The target was a bacterial phosphatidylinositol kinase, or possibly one domain of it. Its site consisted of a short helix, the loop that follows it and two neighbouring loops.

Target sequence: MNRRGKVYYQEALAGHVGQREDGGYVFAYRPEYLAQPAARAVSLTLPLRPEAYESPVLFPFFSGLLAEGNLKELQCRLHRIDPDDDFTRLLKTTRHDVIGAVTVEEEAA

The starting binder was an antibody Fv with these heavy and light chains: VH: QVQLVQSGSEVKKPGASVTVSCKASGYTGTNLVSHWVRQAPGQGLEWIGWILVYTGSTNYGQKFEDRVSMTRETSISTAYMELRSLRSDDTAVYYCLTWQTYGRYYREYWGQGTLVTVSS VL: DIQMTQSPSTLSASVGDRVTITCRASQTVGSQVAWYQQKPGKAPNILIYKASTLANGVPARFSGGGSGTEFTLTISGLQPDDFATYYCQQYKEGPRTFGQGTKVEIK

Modelled complex:
């Protein structure tokens, strides 16, 4: 079963973030998003391009979406998440609780 | 400045094919899209499809899926749109277009248009 | 493909008038709608994207509204330069599809 997140820029599905079998991470923009007028990169560190991004650790931009302090503790308790499991936190807690243009929603298997 | 220059006008017979080229100059991004739109004389705009020039990924409108092919030549930043099995109602001006975003700034660039005339 | 239906097909108006053009999508497109202006013999120019965001250099008398399946383009205080044909266009699903157009004519 593949764990992936749908990455939205405002209302548009921009791309997908996922974890590889080796524990590394992949982010790729959708071709349809790259073809949209006025498409925006989700981050200055992830410019629009058709090639996937790969990283051995969760991309800093996505880590930066995660809550800190009391909200982190509340979210992890409510969702029964290991507070050190940043990828599960990204998939479960950044759908509606994020300030900014980018949200992440877990993709159903 | 991005500039799109298209190939010249064409006159074709029914059943033939036409290929229109669109060369982008001045583009500096990592993702060059080429959209294709046509307009029959006195009629509205009709979207044909798009190609991502640097990868060759395409998406076509349902009306054109069986008859259109888009390709590219990445080294010269050029997209090609081929329309096959031409009919008289394919007579139109064919446009390519792209855009570029700079921070909050957004600009579209349209080619000059290519008249394709299909007649016996 | 998603169908876009504009109304009216033709609109007669005078300088200074407020005019509204409506566009309806056959299924939801969220806010992923653009509006274009086209003058005879010329390529179209984008006016609005994301349903309500003005493109660079577009006068403030143009405004867009709506979401989902119903969209409007409004010109407040029509100017002589605004007599043209206007098209809505959805870009939620590729390729983009246009409405049939609305010609704004001088009364």
């Amino acid at each position: 079963m593949n764990r992936r997140g749908k990455v939205y820029y405002q209302e548009a599905l921009a791309g997908h973030v996922g974890q590889r079998e080796d524990g590394g991470y992949v982010f790729a923009y959708r071709p349809e998003y790259l073809a949209q007028p006025a498409a925006r990169a989700v981050s200055l560190t992830l410019p629009l391009r058709p090639e996937a991004y790969e990283s051995p650790v969760l991309f800093p931009f996505f880590s930066g979406l995660l809550a800190e302090g009391n909200l982190k503790e509340l979210q992890c308790r409510l969702h029964r998440i290991d507070p050190d499991d940043d990828f599960t936190r990204l998939l479960k807690t950044t759908r509606h609780d994020v300030i900014g243009a980018v949200t992440v929603e877990e993709e159903a298997a | 400045q991005v500039q799109l220059v298209q190939s010249g006008s064409e006159v074709k017979k029914p059943g033939a094919s036409v290929t229109v080229s669109c060369k982008a100059s001045g583009y500096t991004g990592t993702n060059l899209v080429s959209h294709w739109v046509r307009q029959a004389p006195g009629q509205g705009l009709e979207w044909i499809g798009w190609i991502l020039v640097y990868t060759g990924s395409t998406n076509y409108g349902q009306k054109f899926e069986d008859r259109v092919s888009m390709t590219r030549e990445t080294s010269i930043s050029t997209a090609y749109m081929e329309l096959r099995s031409l009919r008289s109602d394919d007579t139109a001006v064919y446009y390519c277009l792209t855009w570029q975003t700079y921070g909050r700034y957004y600009r579209e660039y349209w080619g000059q248009g290519t008249l394709v005339t299909v007649s016996s | 493909d998603i169908q876009m239906t504009q109304s009216p097909s033709t609109l007669s108006a005078s300088v200074g008038d407020r005019v509204t053009i409506t566009c309806r999508a056959s299924q939801t497109v969220g806010s992923q709608v653009a509006w274009y202006q086209q003058k005879p013999g010329k390529a179209p120019n984008i006016l609005i994207y994301k349903a309500s965001t003005l493109a660079n250099g577009v006068p403030a008398r143009f405004s867009g509204g709506g979401s989902g399946t119903e969209f409007t383009l409004t010109i407040s205080g029509l100017q002589p330069d605004d007599f043209a044909t206007y098209y809505c266009q959805q870009y939620k699903e590729g390729p983009r599809t246009f409405g049939q157009g609305t010609k704004v004519e001088i009364k």

Residues are numbered sequentially along each chain. All structures and effects on binding reported here were computed, and none was measured.

In the starting model, heavy Val33, Trp50 and Leu52 covered the target helix between Pro31 and Ala35. Heavy Trp99 and Tyr106 and light Tyr91 and Arg96 surrounded target Pro37, while heavy Thr30, Asn31 and His35 hydrogen-bonded to the backbone of target Leu48, Leu34 and Ala35, respectively. A script made substitutions in the best design so far, the incumbent, against which each new design was compared.

## Design 1

Heavy G103Q/light Y91G was expected to be a weaker binder than the starting design. Heavy Gly103 had bonded through its backbone to target Arg40, and light Tyr91 had rested against target Gln36 and Pro37. The variant could not be placed reliably, but losing the ring or restricting the flexibility of CDR-H3 could have been responsible.

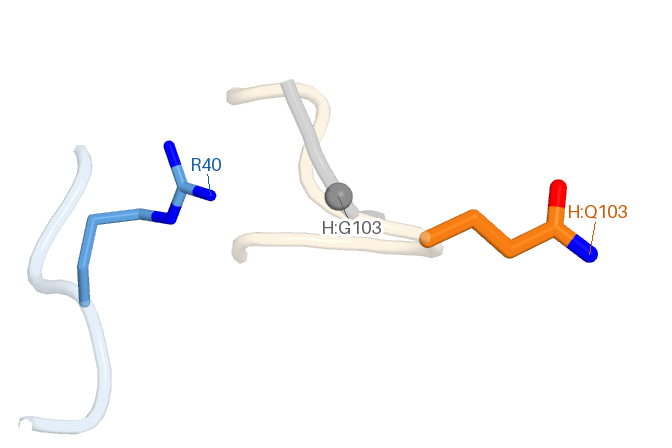
Heavy G103Q overlaid on the incumbent's pose near target Arg40, with the old residue in gray, the new in orange and the target in blue. Only one of the repeated predictions is pictured each time, with dashes for its possible hydrogen bonds; only those that persist from model to model count as bonds in the text.

## Design 2

With light G30K/K50N, predicted binding was essentially unchanged. Light Gly30 and Lys50 had only grazed target Glu11 and Gln10. The new Lys30 lay against Glu11 and hydrogen-bonded to its backbone, while Asn50 bonded to Gln10. Such bonds may do little more than replace bonds to water, and neither substitution was kept.

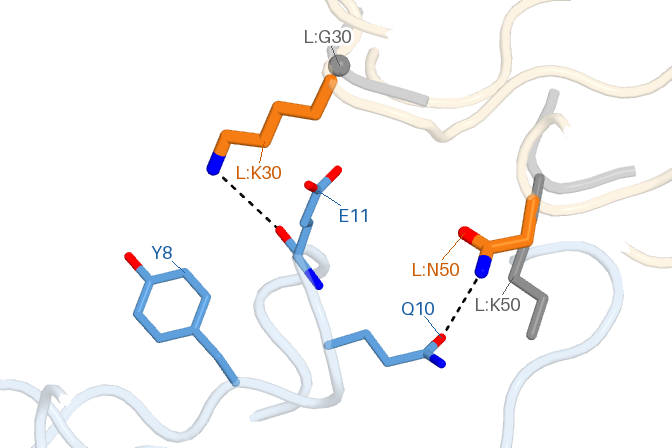
Light G30K/K50N with target Tyr8, Gln10 and Glu11.

## Design 3

A weaker binder was expected from heavy N31D/E108Q. Heavy Asn31 had touched target Leu34 and bonded to its backbone, whereas heavy Glu108 scarcely reached target Pro37. No dependable pose emerged. Aspartate lacks the hydrogen-bond donor of asparagine, a plausible cost, although the two substitutions were not separated.

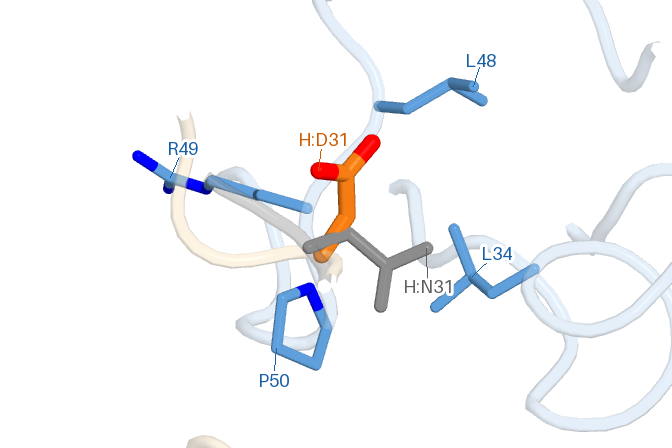
Heavy N31D overlaid on the incumbent's pose, with target Leu34, Leu48, Arg49 and Pro50.

## Design 4

Heavy L52V/Y106H lowered the expected binding strength. Heavy Leu52 had covered target Pro31 and Leu34, and heavy Tyr106 had covered target Pro37 and Ala38. Both replacements are smaller and may have fallen short of these nonpolar surfaces, but the variant's position was too uncertain to tell.

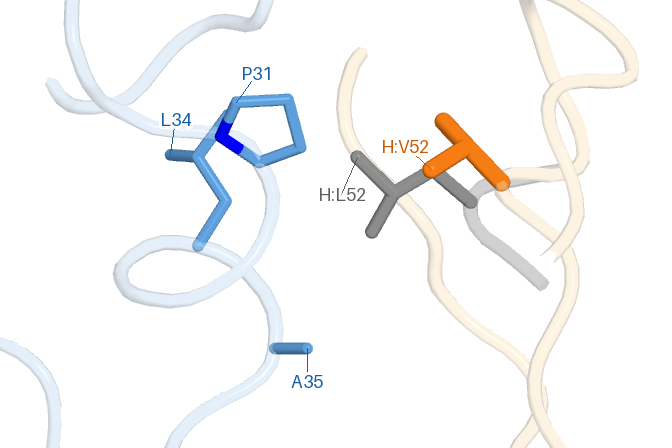
Heavy L52V overlaid on the incumbent's pose, with target Pro31, Leu34 and Ala35.

## Design 5

The design carrying heavy W50T/light S31G was expected to bind more weakly. The indole of heavy Trp50 had spanned target Pro31, Glu32 and Ala35, and the backbone of light Ser31 had bonded to target Glu11. New contacts could not be assigned. Threonine offers far less surface than tryptophan, and glycine may have loosened CDR-L1.

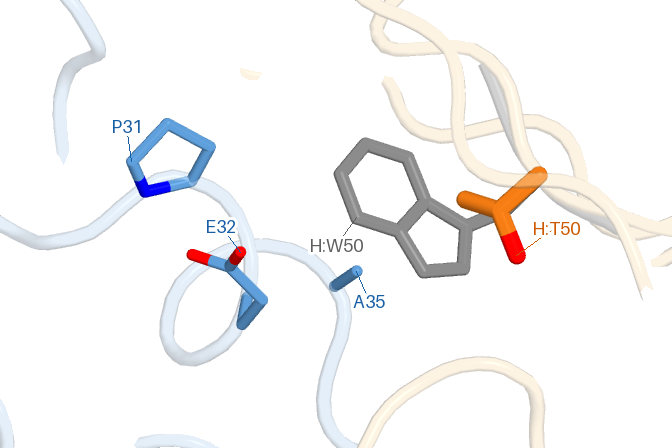
Heavy W50T overlaid on the incumbent's pose, with target Pro31, Glu32 and Ala35.

## Design 6

For heavy L52E/R104I, the prediction was a weaker binder, without a trustworthy pose. Glutamate would bring a charge to where heavy Leu52 had met target Pro31 and Leu34, whose side chains cannot compensate for it. Heavy Arg104 had only brushed target Arg40, though its replacement may also have mattered.

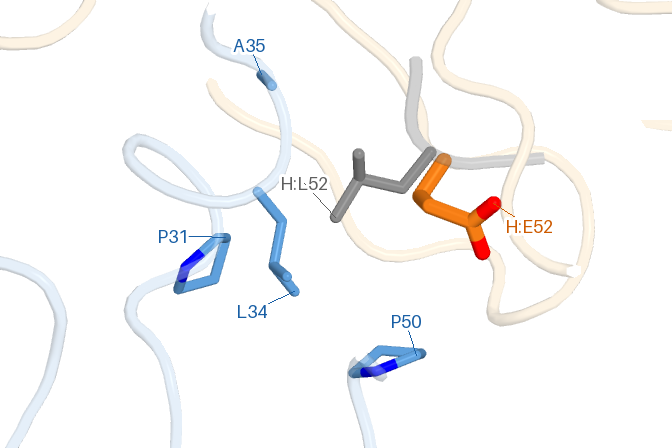
Heavy L52E with target Pro31, Leu34, Ala35 and Pro50.

## Design 7

Light G30I/S31M was expected to weaken binding. Both original residues sat beside target Glu11, Gly30 in marginal contact and Ser31 bonded through its backbone. Two larger hydrophobic side chains probably suited this acidic edge poorly, although the modelled complex was too uncertain to confirm it.

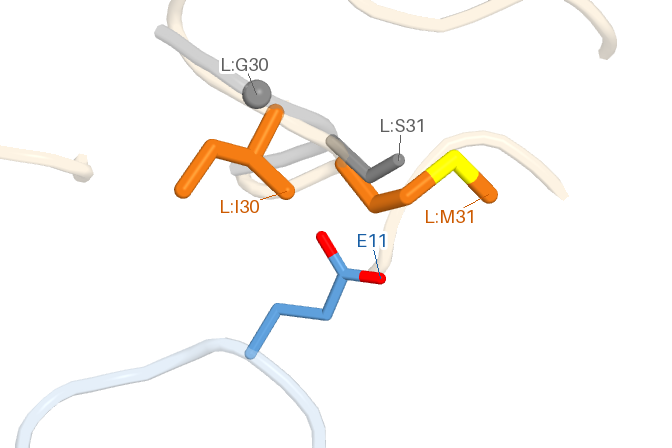
Light G30I/S31M beside target Glu11.

## Design 8

Heavy W50R/light Q32H gave a design predicted to be a weaker binder, with no well-defined placement. A flexible cation replaced the aromatic face of heavy Trp50 over the target helix, and histidine replaced the light Gln32 amide that had bonded to target Gln36. Both designs lacking Trp50 thus fared worse, though each carried a second substitution.

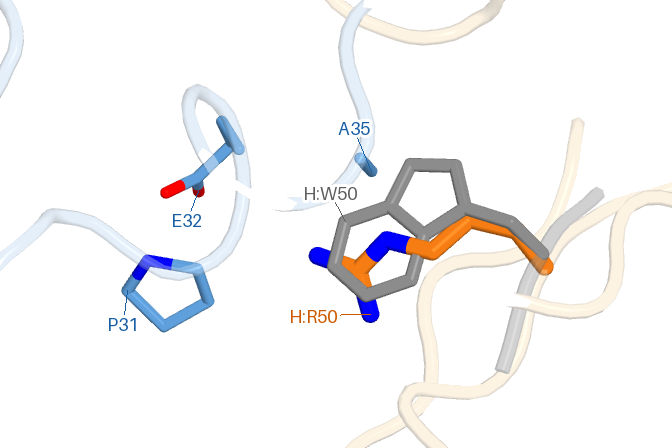
Heavy W50R overlaid on the incumbent's pose, with target Pro31, Glu32 and Ala35.

## Design 9

Weaker binding was expected for light K50T/Y91V, so the starting design remained the incumbent. Light Lys50 had hardly touched target Gln10, whereas light Tyr91 had lain against target Gln36 and Pro37. The new pose was unresolved, but together with Design 1 the result suggested a need for the tyrosine, since aromatic rings stack well on proline.

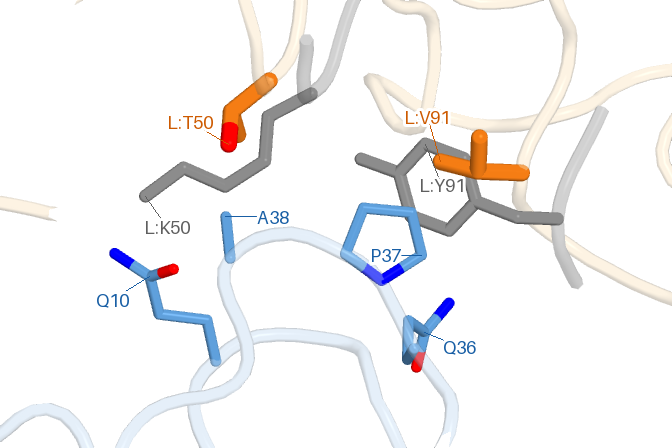
Light K50T/Y91V with target Gln10, Gln36, Pro37 and Ala38.

## Design 10

Heavy W99H/light E93D was expected to be a stronger binder and became the incumbent. Heavy Trp99 had covered target Ala35 to Pro37 and bonded to the Gln36 backbone. The smaller His99 kept the Pro37 contact and bonded to the Ala35 backbone instead. Light Glu93 had made no stable contact, but Asp93 formed a salt bridge with target Arg30, perhaps because its shorter side chain positioned the charge better. Either substitution could have contributed.

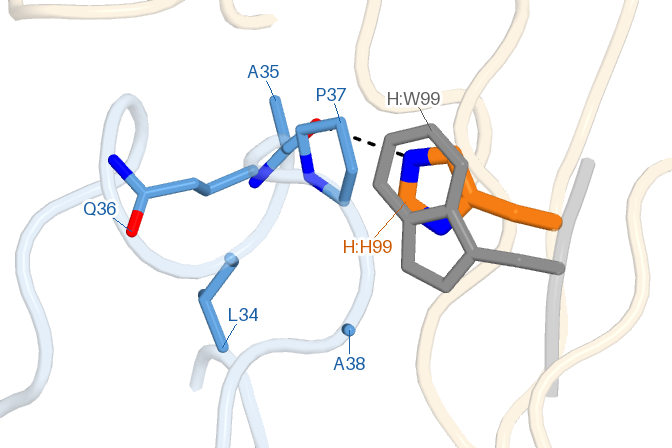
Heavy W99H with target Leu34 through Ala38.

## Design 11

Against the new incumbent, heavy N59V/light K50D was expected to be a far weaker binder. Heavy Asn59 and light Lys50 had made only glancing contact with target Glu32 and Gln10, and the variant had no reliable pose. Reversing a charge near target Glu11 may have caused repulsion, but the contacts did not explain so large a loss.

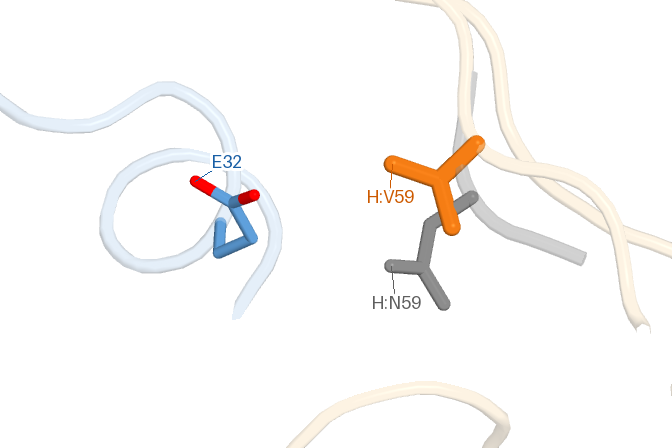
Heavy N59V beside target Glu32.

## Design 12

Predicted binding fell sharply with heavy L52W/T101V, and the complex could not be modelled with confidence. Heavy Leu52 had fitted against target Pro31, Leu34 and Ala35, where tryptophan may have been too bulky. Heavy Thr101 had skimmed target Ala38 to Arg40, and valine removed its hydroxyl beside that loop.

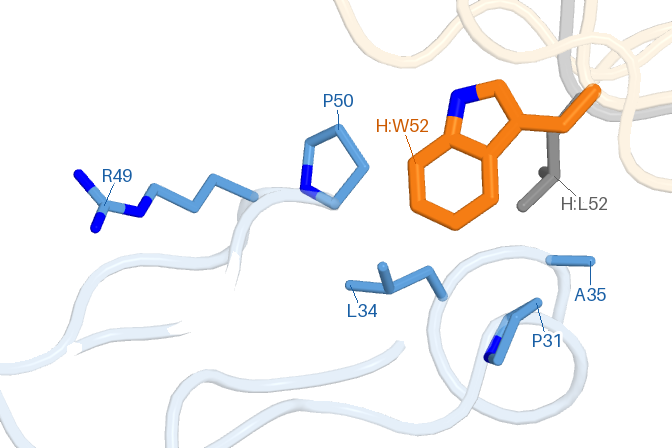
Heavy L52W with target Pro31, Leu34, Ala35, Arg49 and Pro50.

## Design 13

Heavy Y54V/light G94P was expected to be a weaker binder. Neither original residue had a persistent contact, whereas heavy Val54 met target Pro50 and light Pro94 met target Glu32. However, heavy Thr30 and Asn31 lost their bonds to the backbone of target Leu48 and Leu34, and heavy Leu52 left target Ala35. The new packing apparently did not repay these losses.

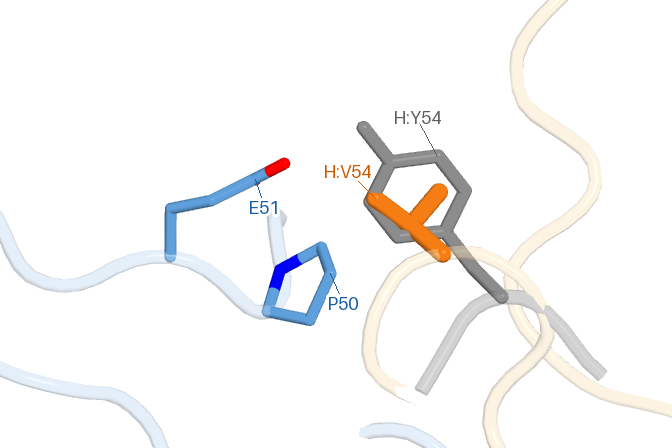
Heavy Y54V with target Pro50 and Glu51.

## Design 14

A stronger binder was expected from heavy Y102E/light R96L, and both substitutions were carried forward. Heavy position 102 had no lasting contact before or after. Light Arg96 had bonded to the backbone of target Ala35 and pressed on Pro37, while Leu96 only grazed the proline. Elsewhere, heavy Thr101 gained a hydrogen bond to the backbone of target Ala39, and light Ser31 gained one to target Glu11. The benefit may therefore have been indirect, through resettling of the loops or removal of a partly buried charge.

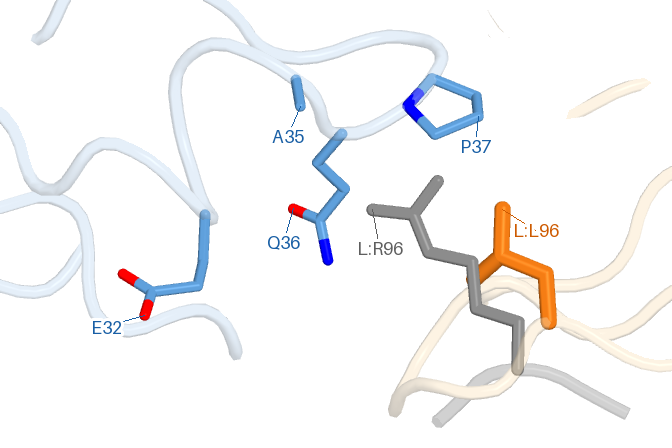
Light R96L with target Glu32, Ala35, Gln36 and Pro37.

## Design 15

Heavy T101W/light Q32H was expected to bind more strongly and replaced the incumbent. Heavy Trp101 kept the threonine's bond to the backbone of target Ala39 and its contact with Arg40, and added both packing and a backbone bond at Ala38. Light His32 lay against target Glu11, as the glutamine had.

Heavy Tyr106 also gained a bond to the Ala38 backbone, while the backbones of heavy Gly103 and Arg104 released Arg40 and that of light Ser31 released Glu11. Closer engagement of the target loop, whose small alanines leave the main chain accessible, plausibly outweighed these losses.

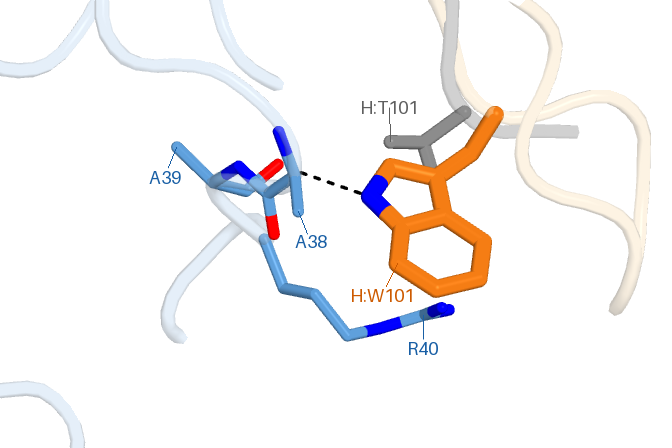
Heavy T101W with target Ala38, Ala39 and Arg40.

## Design 16

With heavy V33F/W101D, a far weaker binder was expected, and no credible pose was found. Aspartate would give up the broad contact of heavy Trp101 along target Ala38 to Arg40, and any attraction to the arginine did not rescue the design. Phenylalanine may also have crowded target Ala35, where heavy Val33 had fitted.

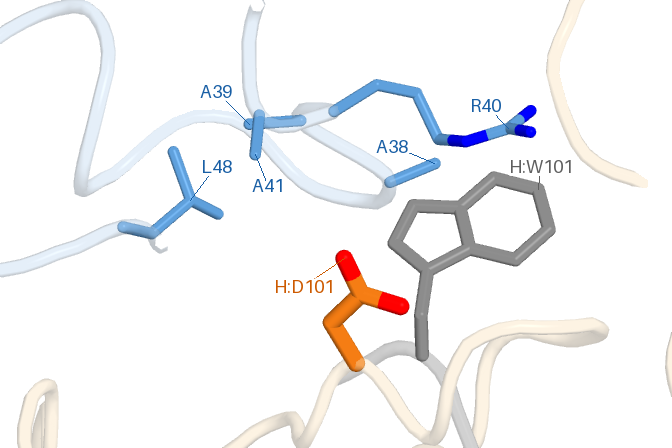
Heavy W101D with target Ala38, Ala39, Arg40, Ala41 and Leu48.

## Design 17

The double reversion heavy H99W/light H32Q was expected to bind about as well as the incumbent and was not adopted. Heavy Trp99 kept the histidine's contacts with target Ala35 and Pro37, bonded to the Gln36 backbone and reached Ala39 and Leu48. Light Gln32 exchanged contact with target Glu11 for a bond to Gln36. Meanwhile, target Ala38 lost its bond to heavy Trp101 and its contact with light Tyr49. Unless their effects cancelled, neither histidine seemed essential, which pointed tentatively to their companion substitutions in Designs 10 and 15.

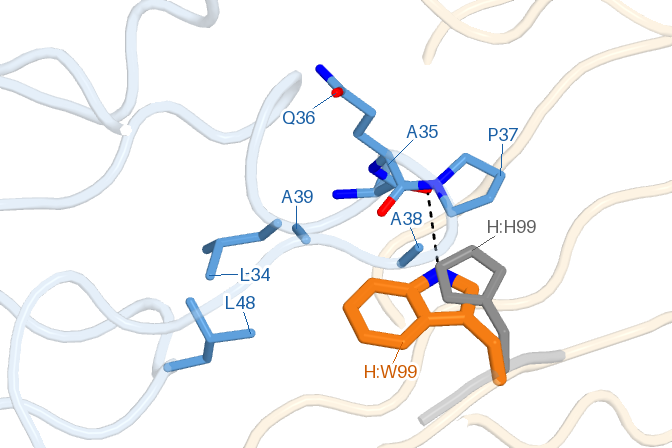
Heavy H99W with target Leu34 through Ala39 and Leu48.

## Design 18

Heavy L52V/light S31Y was expected to be a much weaker binder. Heavy Leu52 had touched target Pro31, Leu34 and Ala35, but Val52 held no stable contact. Nor did light Tyr31, where serine had grazed target Glu11. As in Design 4, valine was probably too short, although its effect was again not isolated.

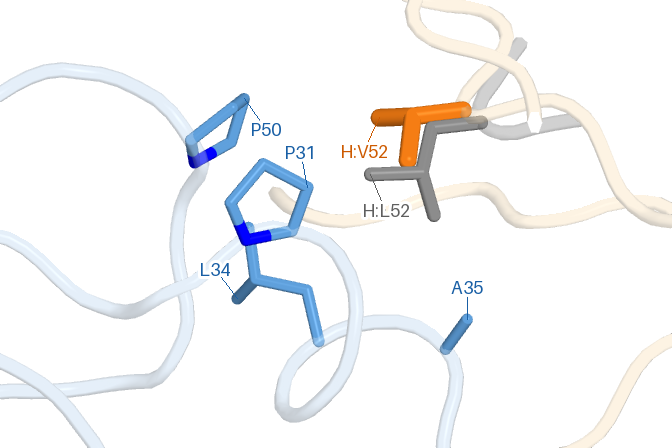
Heavy L52V with target Pro31, Leu34, Ala35 and Pro50.

## The resulting interface

Design 15 was the best overall and was expected to be a far stronger binder than the start, with a moderately confident modelled interface. It carried heavy W99H/T101W/Y102E and light Q32H/E93D/R96L.

Final sequence: VH: QVQLVQSGSEVKKPGASVTVSCKASGYTGTNLVSHWVRQAPGQGLEWIGWILVYTGSTNYGQKFEDRVSMTRETSISTAYMELRSLRSDDTAVYYCLTHQWEGRYYREYWGQGTLVTVSS VL: DIQMTQSPSTLSASVGDRVTITCRASQTVGSHVAWYQQKPGKAPNILIYKASTLANGVPARFSGGGSGTEFTLTISGLQPDDFATYYCQQYKDGPLTFGQGTKVEIK

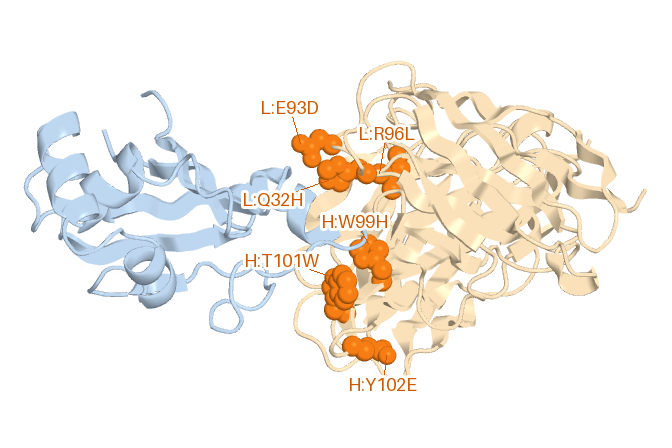
The whole final complex, with the target in pale blue, the binder in pale orange and the side chains that differ from the start as orange spheres.

The predictions favored a binder that covered the target's small nonpolar residues and hydrogen-bonded to its backbone. On the helix, this meant a broad aromatic at heavy 50, leucine at heavy 52 and a compact residue at heavy 33, with polar heavy Thr30, Asn31 and His35 bonding to the nearby main chain. Around target Pro37, it meant tyrosines at light 91 and heavy 106 and either histidine or tryptophan at heavy 99, followed by tryptophan at heavy 101 along target Ala38 to Arg40. Light Asp93, light Leu96 and heavy Glu102 accompanied predicted gains, although the Asp93 salt bridge did not persist in the final model.

Because substitutions always came in pairs, these preferences remained inferences. The predictions disfavored designs that shortened, enlarged or charged heavy Leu52, removed the rings at heavy 50, heavy 101 or light 91, put bulky residues at light 31 or aspartate at light 50, or traded bonds to the target backbone for peripheral packing.